Scientist: Which surface does this minibinder cover on its target, an SH3b domain-containing protein from Streptomyces?

The target sequence: MKKRARIAAAVAAPLLLSGATLTATAPAASAAPTGADACTHPSWSNKSPGKGTAKGSDAKVRTGPSEDCGVTATVGTSVVLQYHCWVKNSAGNKWTHVRIDGTQINGWVYNGNLDDGGSVHPDNKC

The 85-residue starting binder: QELSIKELMEMLDEVVDRLVDKKLESEGMSLEDFKKLTEEDRKEFGKIQKELKKLYKKNGITLEFEPDYNDVVSILEWYEDVFGN

Here is the predicted structure of the unmutated complex.
């Protein structure tokens, strides 16, 4: 089993085998968000050989291709971002999936925040 | 004598692997026994992750969230959110 699959199985696995009753206190079982979830998590692959940096000021690296997605990390303008691929979100904005150079941190950056405008070539679309 | 980001990441990966193994093998275990089983690894994860956070910041990278270091599921979910996407 690959590491990601093992982690998913571990997160889902119950800790306590209940004798006569099930345990109801798993925090991961909190009610699913009800309303609009604007943060998506598109599949990605390493298509683009490009790289870039934050344009003029720090750039946010997010969990998905939207301003509504949480911020994993913020990178300064000297930090190299290795491009993977890009998507156009439902608002019509282009976002590039990146790895922060020198790390294993992945995420999404708004193309307008990248010095070269991000990944945009049709062949490098996720 | 400072460890590199790469060395700390390798150590973090090993601790996460041990936490995964323990979680997958924990069926039938009480919460108290599971906490005892994982205590050293959870503390080691916290030490490594906090050192990684310091090194990232020295290199212009600010991590914006942390796991609940006392909760193995939170640690594993954090690891996937930061490194697995």
């Amino acid at each position: 089993m690959k590491k990601r699959a093992r982690i998913a199985a571990a997160v889902a696995a119950p800790l306590l085998l209940s004798g006569a009753t099930l345990t109801a206190t798993a925090p991961a079982a909190s009610a699913a968000p009800t309303g609009a979830d604007a943060c998506t998590h598109p599949s990605w692959s390493n298509k683009s050989p490009g790289k870039g940096t934050a344009k003029g000021s720090d750039a946010k690296v997010r969990t998905g291709p939207s301003e509504d997605c949480g911020v994993t990390a913020t990178v300064g303008t000297s930090v190299v971002l290795q491009y993977h691929c890009w998507v156009k979100n439902s608002a019509g904005n282009k976002w590039t999936h990146v790895r922060i150079d020198g790390t294993q941190i992945n995420g999404w950056v708004y193309n307008g925040n990248l010095d070269d405008g991000g990944s945009v070539h049709p062949d490098n679309k996720c | 004598q400072e460890l590199s980001i790469k060395e700390l990441m390798e150590m973090l990966d090993e601790v996460v692997d041990r936490l995964v193994d323990k979680k997958l093998e924990s069926e039938g275990m009480s919460l108290e026994d599971f906490k005892k089983l994982t205590e050293e690894d959870r503390k080691e994860f916290g030490k490594i992750q906090k050192e990684l956070k310091k090194l990232y910041k020295k290199n212009g990278i600010t991590l914006e969230f942390e796991p609940d270091y006392n909760d193995v599921v939170s640690i594993l979910e954090w690891y996937e959110d930061v490194f697995g996407n």

Colleague: It covers the target's N-terminal helix, basic at Lys3, Arg4 and Arg6 and hydrophobic further along, a strand edge around Thr72 and Thr74, and a patch near Ile105. All structures and outcomes here are computed rather than measured, so real binding may differ. Each round mutates the best design so far and is compared with it.

Scientist: What happens with Glu64Arg and Phe83Leu?

Colleague: Loop residue Glu64 lies along target Val71 to Ala73, hydrogen-bonding to Thr72's backbone and to Thr74. Phe83, in the binder's third helix, rests on target Gln104 and Ile105. The pair is computed to be very unfavorable. Arg64 loses the Thr74 bond and Leu83 only grazes its partners; either could be responsible.

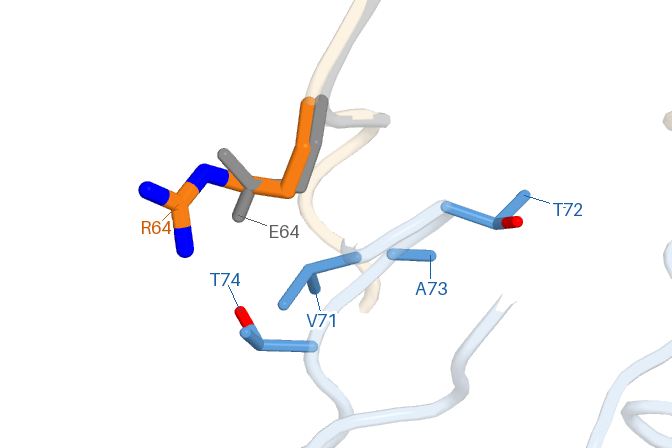
Glu64Arg beside target Val71 to Thr74, with the old side chain gray, the new orange and target residues blue. In every panel, a dashed line is a polar contact in that particular model; some don't hold up in repeat predictions, and the text doesn't count them.

Scientist: And Leu63Lys with Asp71Thr?

Colleague: Leu63, on the binder's strand, brushes target Thr72, Ala73 and Ile105, while loop residue Asp71 has no stable contact. The predicted effect is strongly negative, leaving no reliable pose. Perhaps lysine puts charge where the fold needs a hydrophobic group.

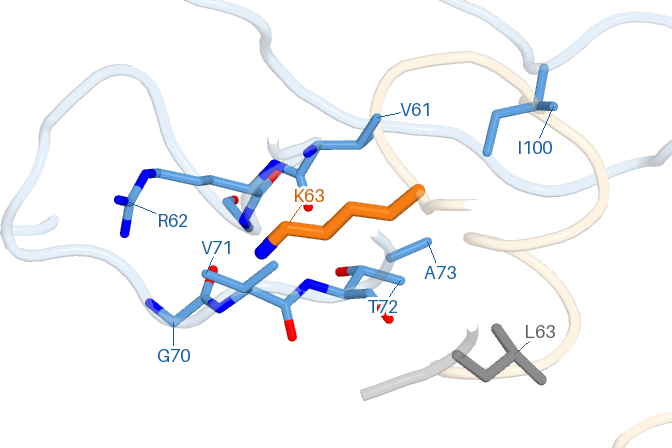
Leu63Lys overlaid on the earlier pose, near target Val71, Thr72, Ala73 and Ile100.

Scientist: What about Ile61Tyr?

Colleague: This strand residue nestles against target Val75, Val79 and Ile100. Tyrosine is expected to hurt greatly, and the binder cannot be placed confidently. That hydrophobic patch probably lacks room for a large, polar-tipped ring.

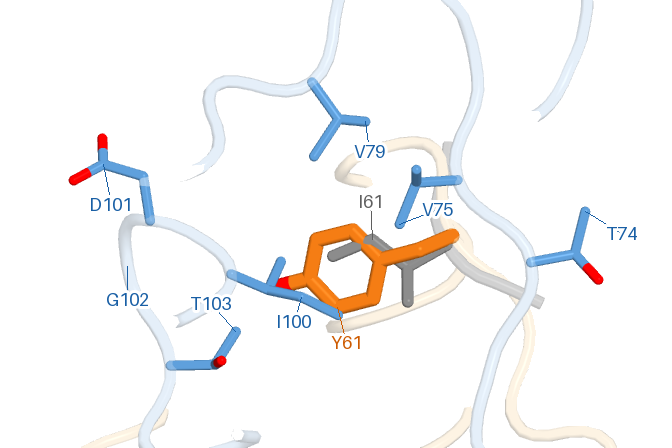
Ile61Tyr with target Val75, Val79 and Ile100.

Scientist: How does Ile5Glu fare?

Colleague: Ile5, in the first helix, just reaches target Gly102. The modelled interface improves, and Glu5 is carried forward. It lightly touches target Gly102 to Gln104, while the backbone of binder Asp81 gains a hydrogen bond to target Thr72. Glutamate may suit this polar loop, though such faint contacts explain little.

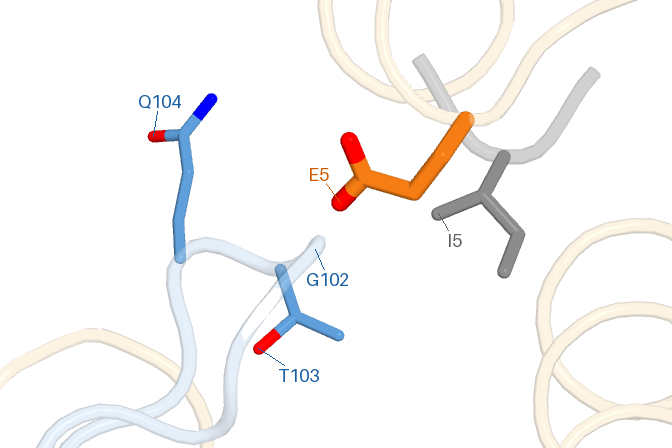
Ile5Glu near target Gly102, Thr103 and Gln104.

Scientist: What of Gly60Ala plus Asp81Ser?

Colleague: Both use backbone hydrogen bonds, loop residue Gly60 to target Gly76 and third-helix Asp81 to target Thr72. The predicted effect is about neutral, so neither mutation is kept. Ala60 preserves its bond, whereas Ser81 loses its own, suggesting that one is dispensable.

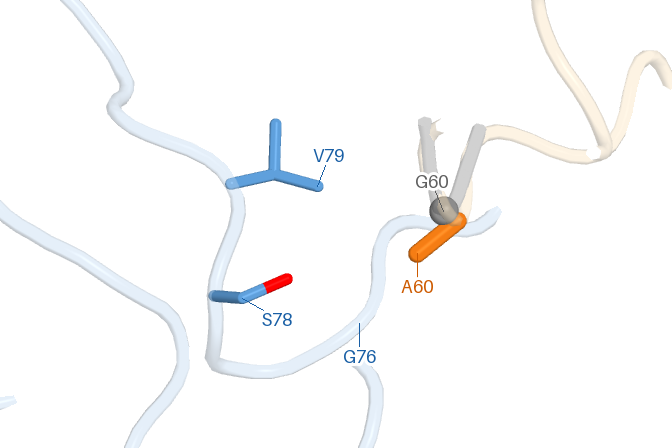
Gly60Ala beside target Gly76, Ser78 and Val79.

Scientist: And Phe34Tyr?

Colleague: Phe34, in the second helix, leans on target Leu15. The variant is far inferior by the score. Tyrosine still meets Leu15, so the direct contact doesn't explain this; its hydroxyl may be costly to bury.

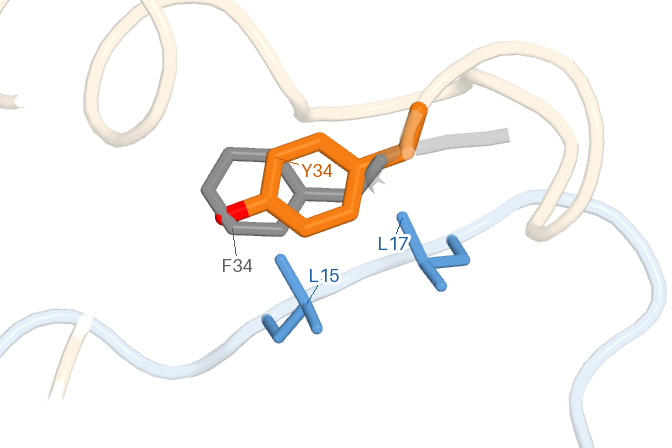
Phe34Tyr with target Leu15 and Leu17.

Scientist: What does Glu64Arg do alone?

Colleague: Glu64 still follows the target strand, bonding to Thr72 and Thr74. Arginine is computed to be unfavorable. It keeps the packing and backbone pairing but again drops the Thr74 hydrogen bond, a plausible cause.

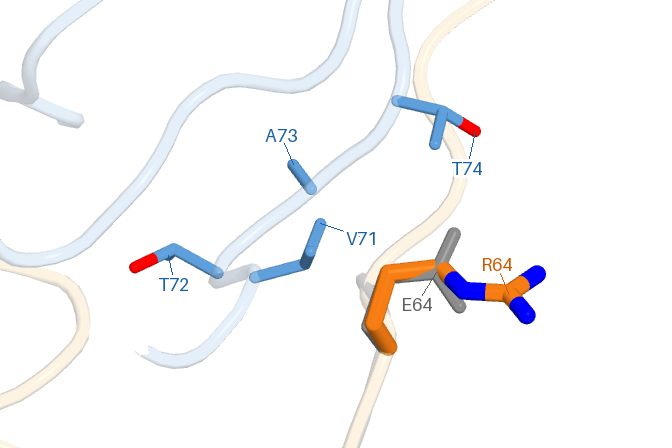
Glu64Arg against target Val71 to Thr74.

Scientist: And Glu5Arg?

Colleague: Glu5 skims target Gly102 to Gln104. The modelled interface deteriorates sharply. The binder adopts another pose, where Arg5 has no lasting contact. Reversing the charge may weaken the expected attraction to the target's basic helix.

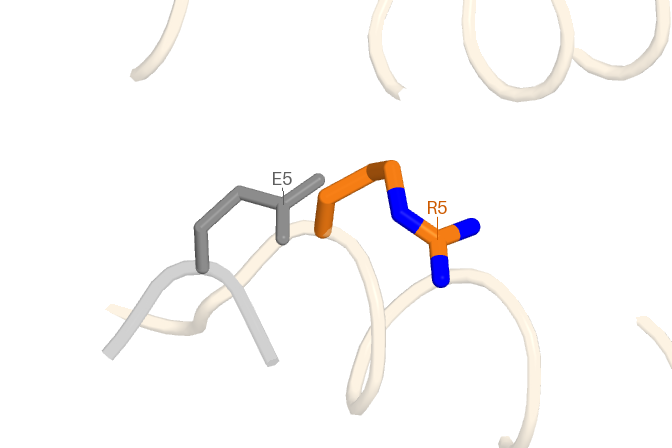
Glu5Arg, with the old binder overlaid on the new pose and no target residue near enough to draw.

Scientist: Suppose Asp21Glu, Leu24Phe and Leu76Asp come together?

Colleague: In the first helix, Asp21 forms a salt bridge with target Arg6, and Leu24 covers target Ala9 and Ala10. Third-helix Leu76 meets target Val11. The combination is expected to hurt badly. The pose changes and all three positions disengage. Added bulk and charge probably disrupt the hydrophobic fit, though no single mutation can be blamed.

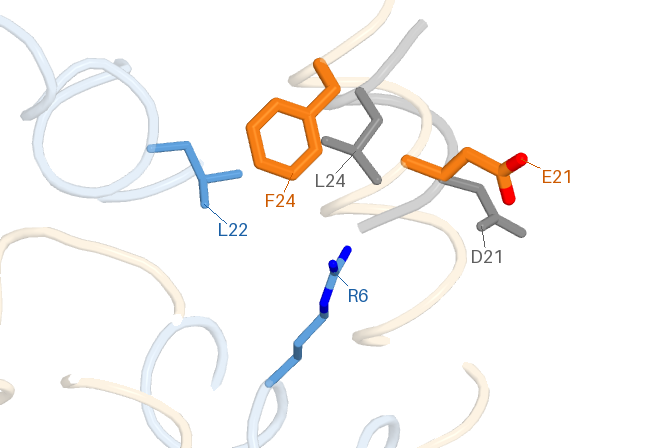
Leu24Phe and Asp21Glu with target Arg6 and Leu22, the old binder overlaid on the new pose.

Scientist: What about Val82Pro?

Colleague: Val82, late in the third helix, sits against target Thr72 and Ile105. The predicted effect is heavily negative. Proline loses both contacts and, lacking an amide hydrogen, probably distorts the helix end.

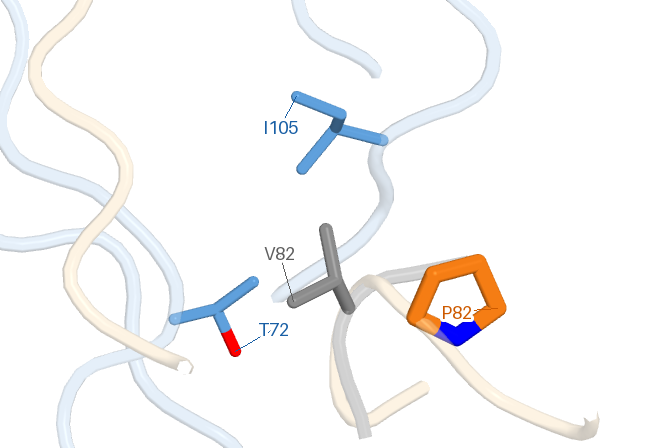
Val82Pro near target Thr72 and Ile105.

Scientist: And Gly60Phe with Glu64Ser?

Colleague: These flank the binder's strand, Gly60 bonding to target Gly76, and Glu64 to target Thr72 and Thr74. Together they are computed to be highly unfavorable, with no dependable pose. Phenylalanine might crowd the loop, or serine might be too short to replace glutamate's contacts.

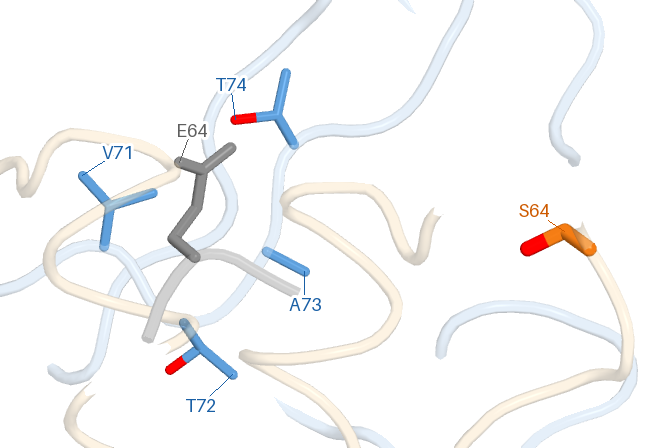
Glu64Ser overlaid on the earlier pose, beside target Val71 to Thr74.

Scientist: How about Thr62Val and Val82Leu?

Colleague: Strand residue Thr62 pairs its backbone with target Thr74, and Val82 touches target Thr72 and Ile105. This design is inferior by the score. Val62 keeps the pairing, but Leu82 loses Ile105, hinting that valine's compact shape fits that spot better.

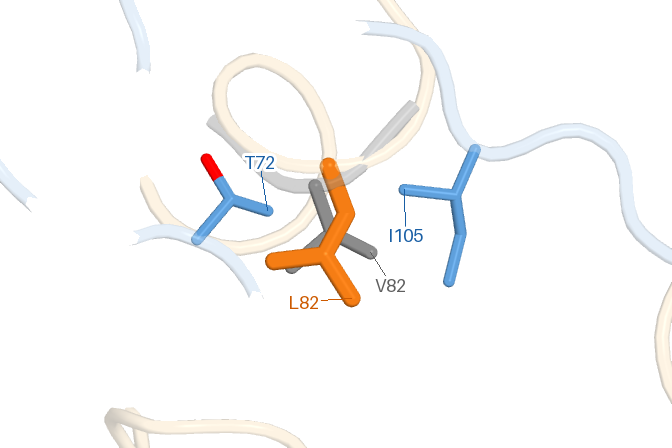
Val82Leu with target Thr72 and Ile105.

Scientist: What follows from Phe83Ile and Gly84Leu?

Colleague: Phe83 covers target Gln104 and Ile105, its backbone bonding to target Arg4, which neighboring Gly84 only brushes. The modelled interface deteriorates greatly. Leu84 packs against Arg4 and bonds to it, but Ile83 retains just a faint touch on Gln104. As with Phe83Leu, losing the ring is a suspect, though not isolated.

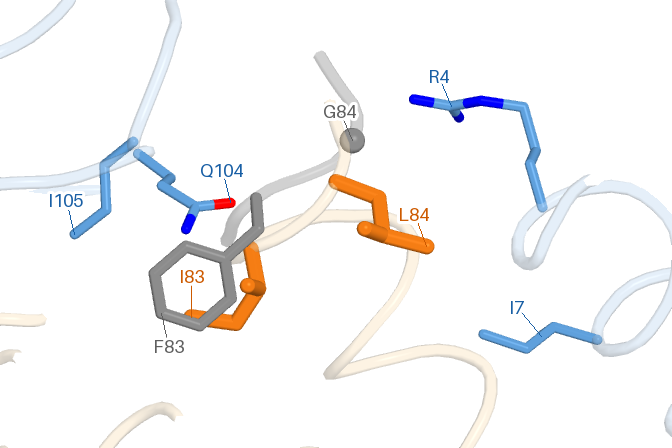
Phe83Ile and Gly84Leu among target Arg4, Ile7, Gln104 and Ile105.

Scientist: And Asp17Met with Tyr56Trp?

Colleague: First-helix Asp17 forms salt bridges with target Lys3 and Arg6, and second-helix Tyr56 lies on target Thr103 and Ile105. The pair is expected to hurt. Methionine touches the same basic residues without pairing their charges, and tryptophan loses Thr103. Either loss could matter.

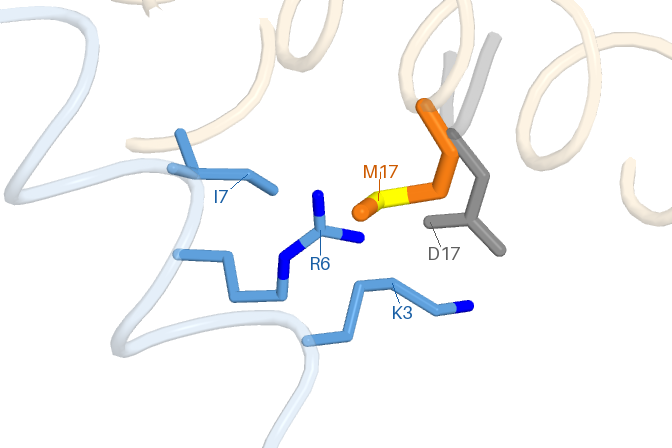
Asp17Met near target Lys3, Arg6 and Ile7.

Scientist: What about Met29Lys, Phe65Lys and Gly84Leu?

Colleague: All three old residues make glancing contacts: loop residues Met29 with target Leu15 and Phe65 with target Val71 and Thr72, and Gly84 with target Arg4. The predicted effect is positive, and all three mutations stay. Lys29 pairs its backbone with target Leu16, Lys65 settles against Val71 and Thr72, and Leu84 against Arg4. Binder Val82 and Phe83 also regain backbone bonds to target Asn106. Firmer contact at these margins probably helps, but the credit cannot be divided.

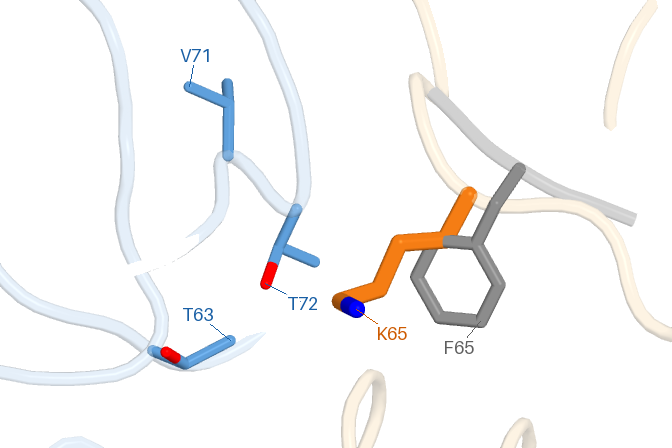
Phe65Lys beside target Thr63, Val71 and Thr72.

Scientist: And Met9Ile, Asp81Glu and Leu84Gln?

Colleague: First-helix Met9 grazes target Gln104, Asp81 now only skims target Thr72 and Asn106, and Leu84 rests on target Arg4. The set is computed to be very unfavorable. Glu81 reaches target Thr63, but Ile9 disengages and Gln84 scarcely meets Arg4. Losing leucine's packing may contribute.

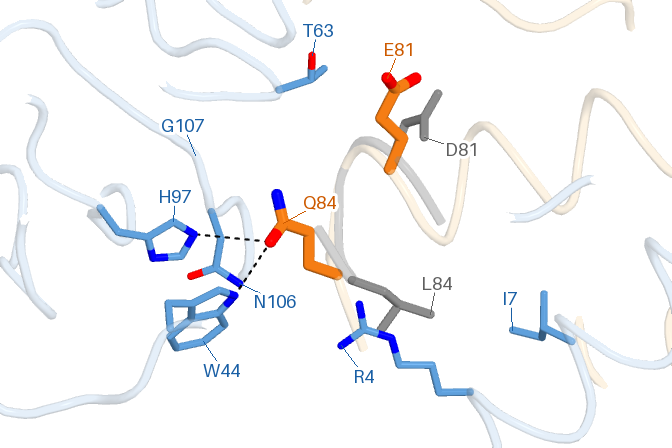
Leu84Gln and Asp81Glu near target Arg4, Thr63 and Asn106.

Scientist: How do Asp17Glu, Asp21Lys and Glu64Gln fare?

Colleague: Here Asp17 pairs with target Lys3, Asp21 with target Arg6, and Glu64 with the target strand. The predicted effect is negative. Gln64 preserves its contacts and Glu17 shifts its salt bridge to Arg6, while Lys21 loses contact. Repulsion between that lysine and the basic helix is a plausible reason.

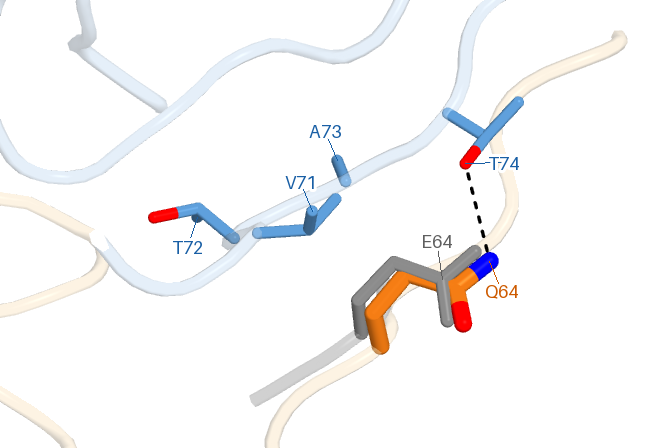
Glu64Gln along target Val71 to Thr74.

Scientist: What about Val73Asp with Phe83Tyr?

Colleague: In the third helix, Val73 just reaches target Val11, while Phe83 covers target Gln104 and Ile105 and bonds to target Asn106. The variant is superior by the score, so both mutations are kept. Asp73 packs against Val11, Tyr83 retains phenylalanine's contacts, and binder Glu80 gains a salt bridge with target Arg4. Adding negative charge while preserving the ring may suit this surface, though neither mutation is tested alone.

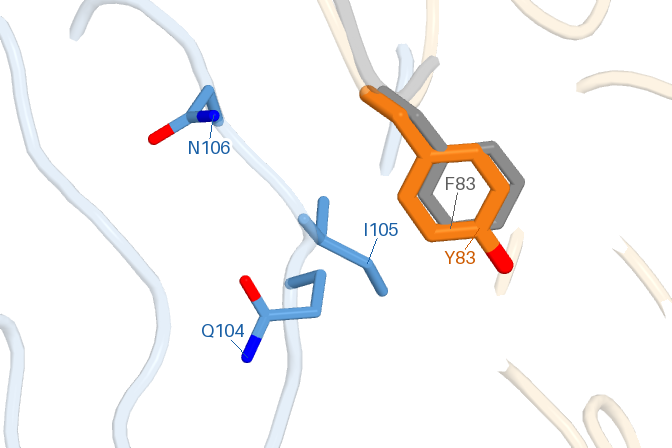
Phe83Tyr with target Gln104, Ile105 and Asn106.

Scientist: Which design is best overall?

Colleague: That one, far superior to the start by the score, with a confidently predicted interface. It carries Ile5Glu, Met29Lys, Phe65Lys, Val73Asp, Phe83Tyr and Gly84Leu.

Its sequence: QELSEKELMEMLDEVVDRLVDKKLESEGKSLEDFKKLTEEDRKEFGKIQKELKKLYKKNGITLEKEPDYNDVDSILEWYEDVYLN

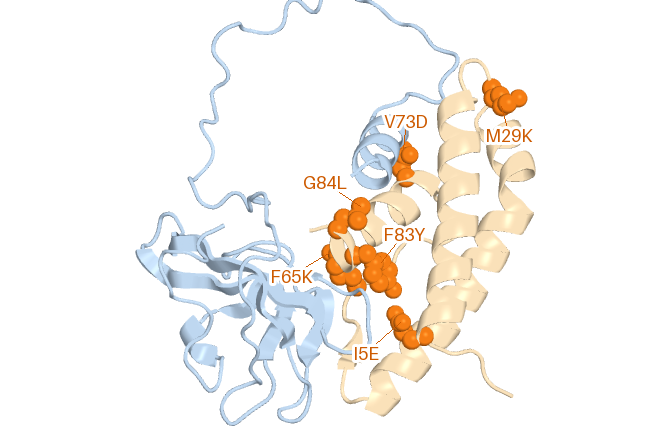
The final complex, target pale blue and binder pale orange, with side chains that differ from the start as orange spheres.

Scientist: So what does this target want from a binder?

Colleague: Along the target's helix, the predictions favor acidic binder residues at 13, 17, 21 and 80 facing Lys3, Arg4 and Arg6, with binder Leu24, Phe34 and Leu76 covering the hydrophobic stretch beyond. At the strand edge, they favor backbone pairing through binder positions 60, 62 and 64, isoleucine at 61, and a side chain at 64 that can hydrogen-bond to target Thr74. Around target Ile105 and its loop, they prefer the binder's compact Val82, an aromatic ring at 83 and glutamate at 5. Binder Lys65 and Leu84 add packing, though their support comes only from combined mutations.

They disfavor tyrosine at binder positions 34 and 61, arginine at 5 and 64, and proline at 82. Less certainly, they argue against lysine at 63, losing the ring at 83, and removing the acids that face the target's basic helix.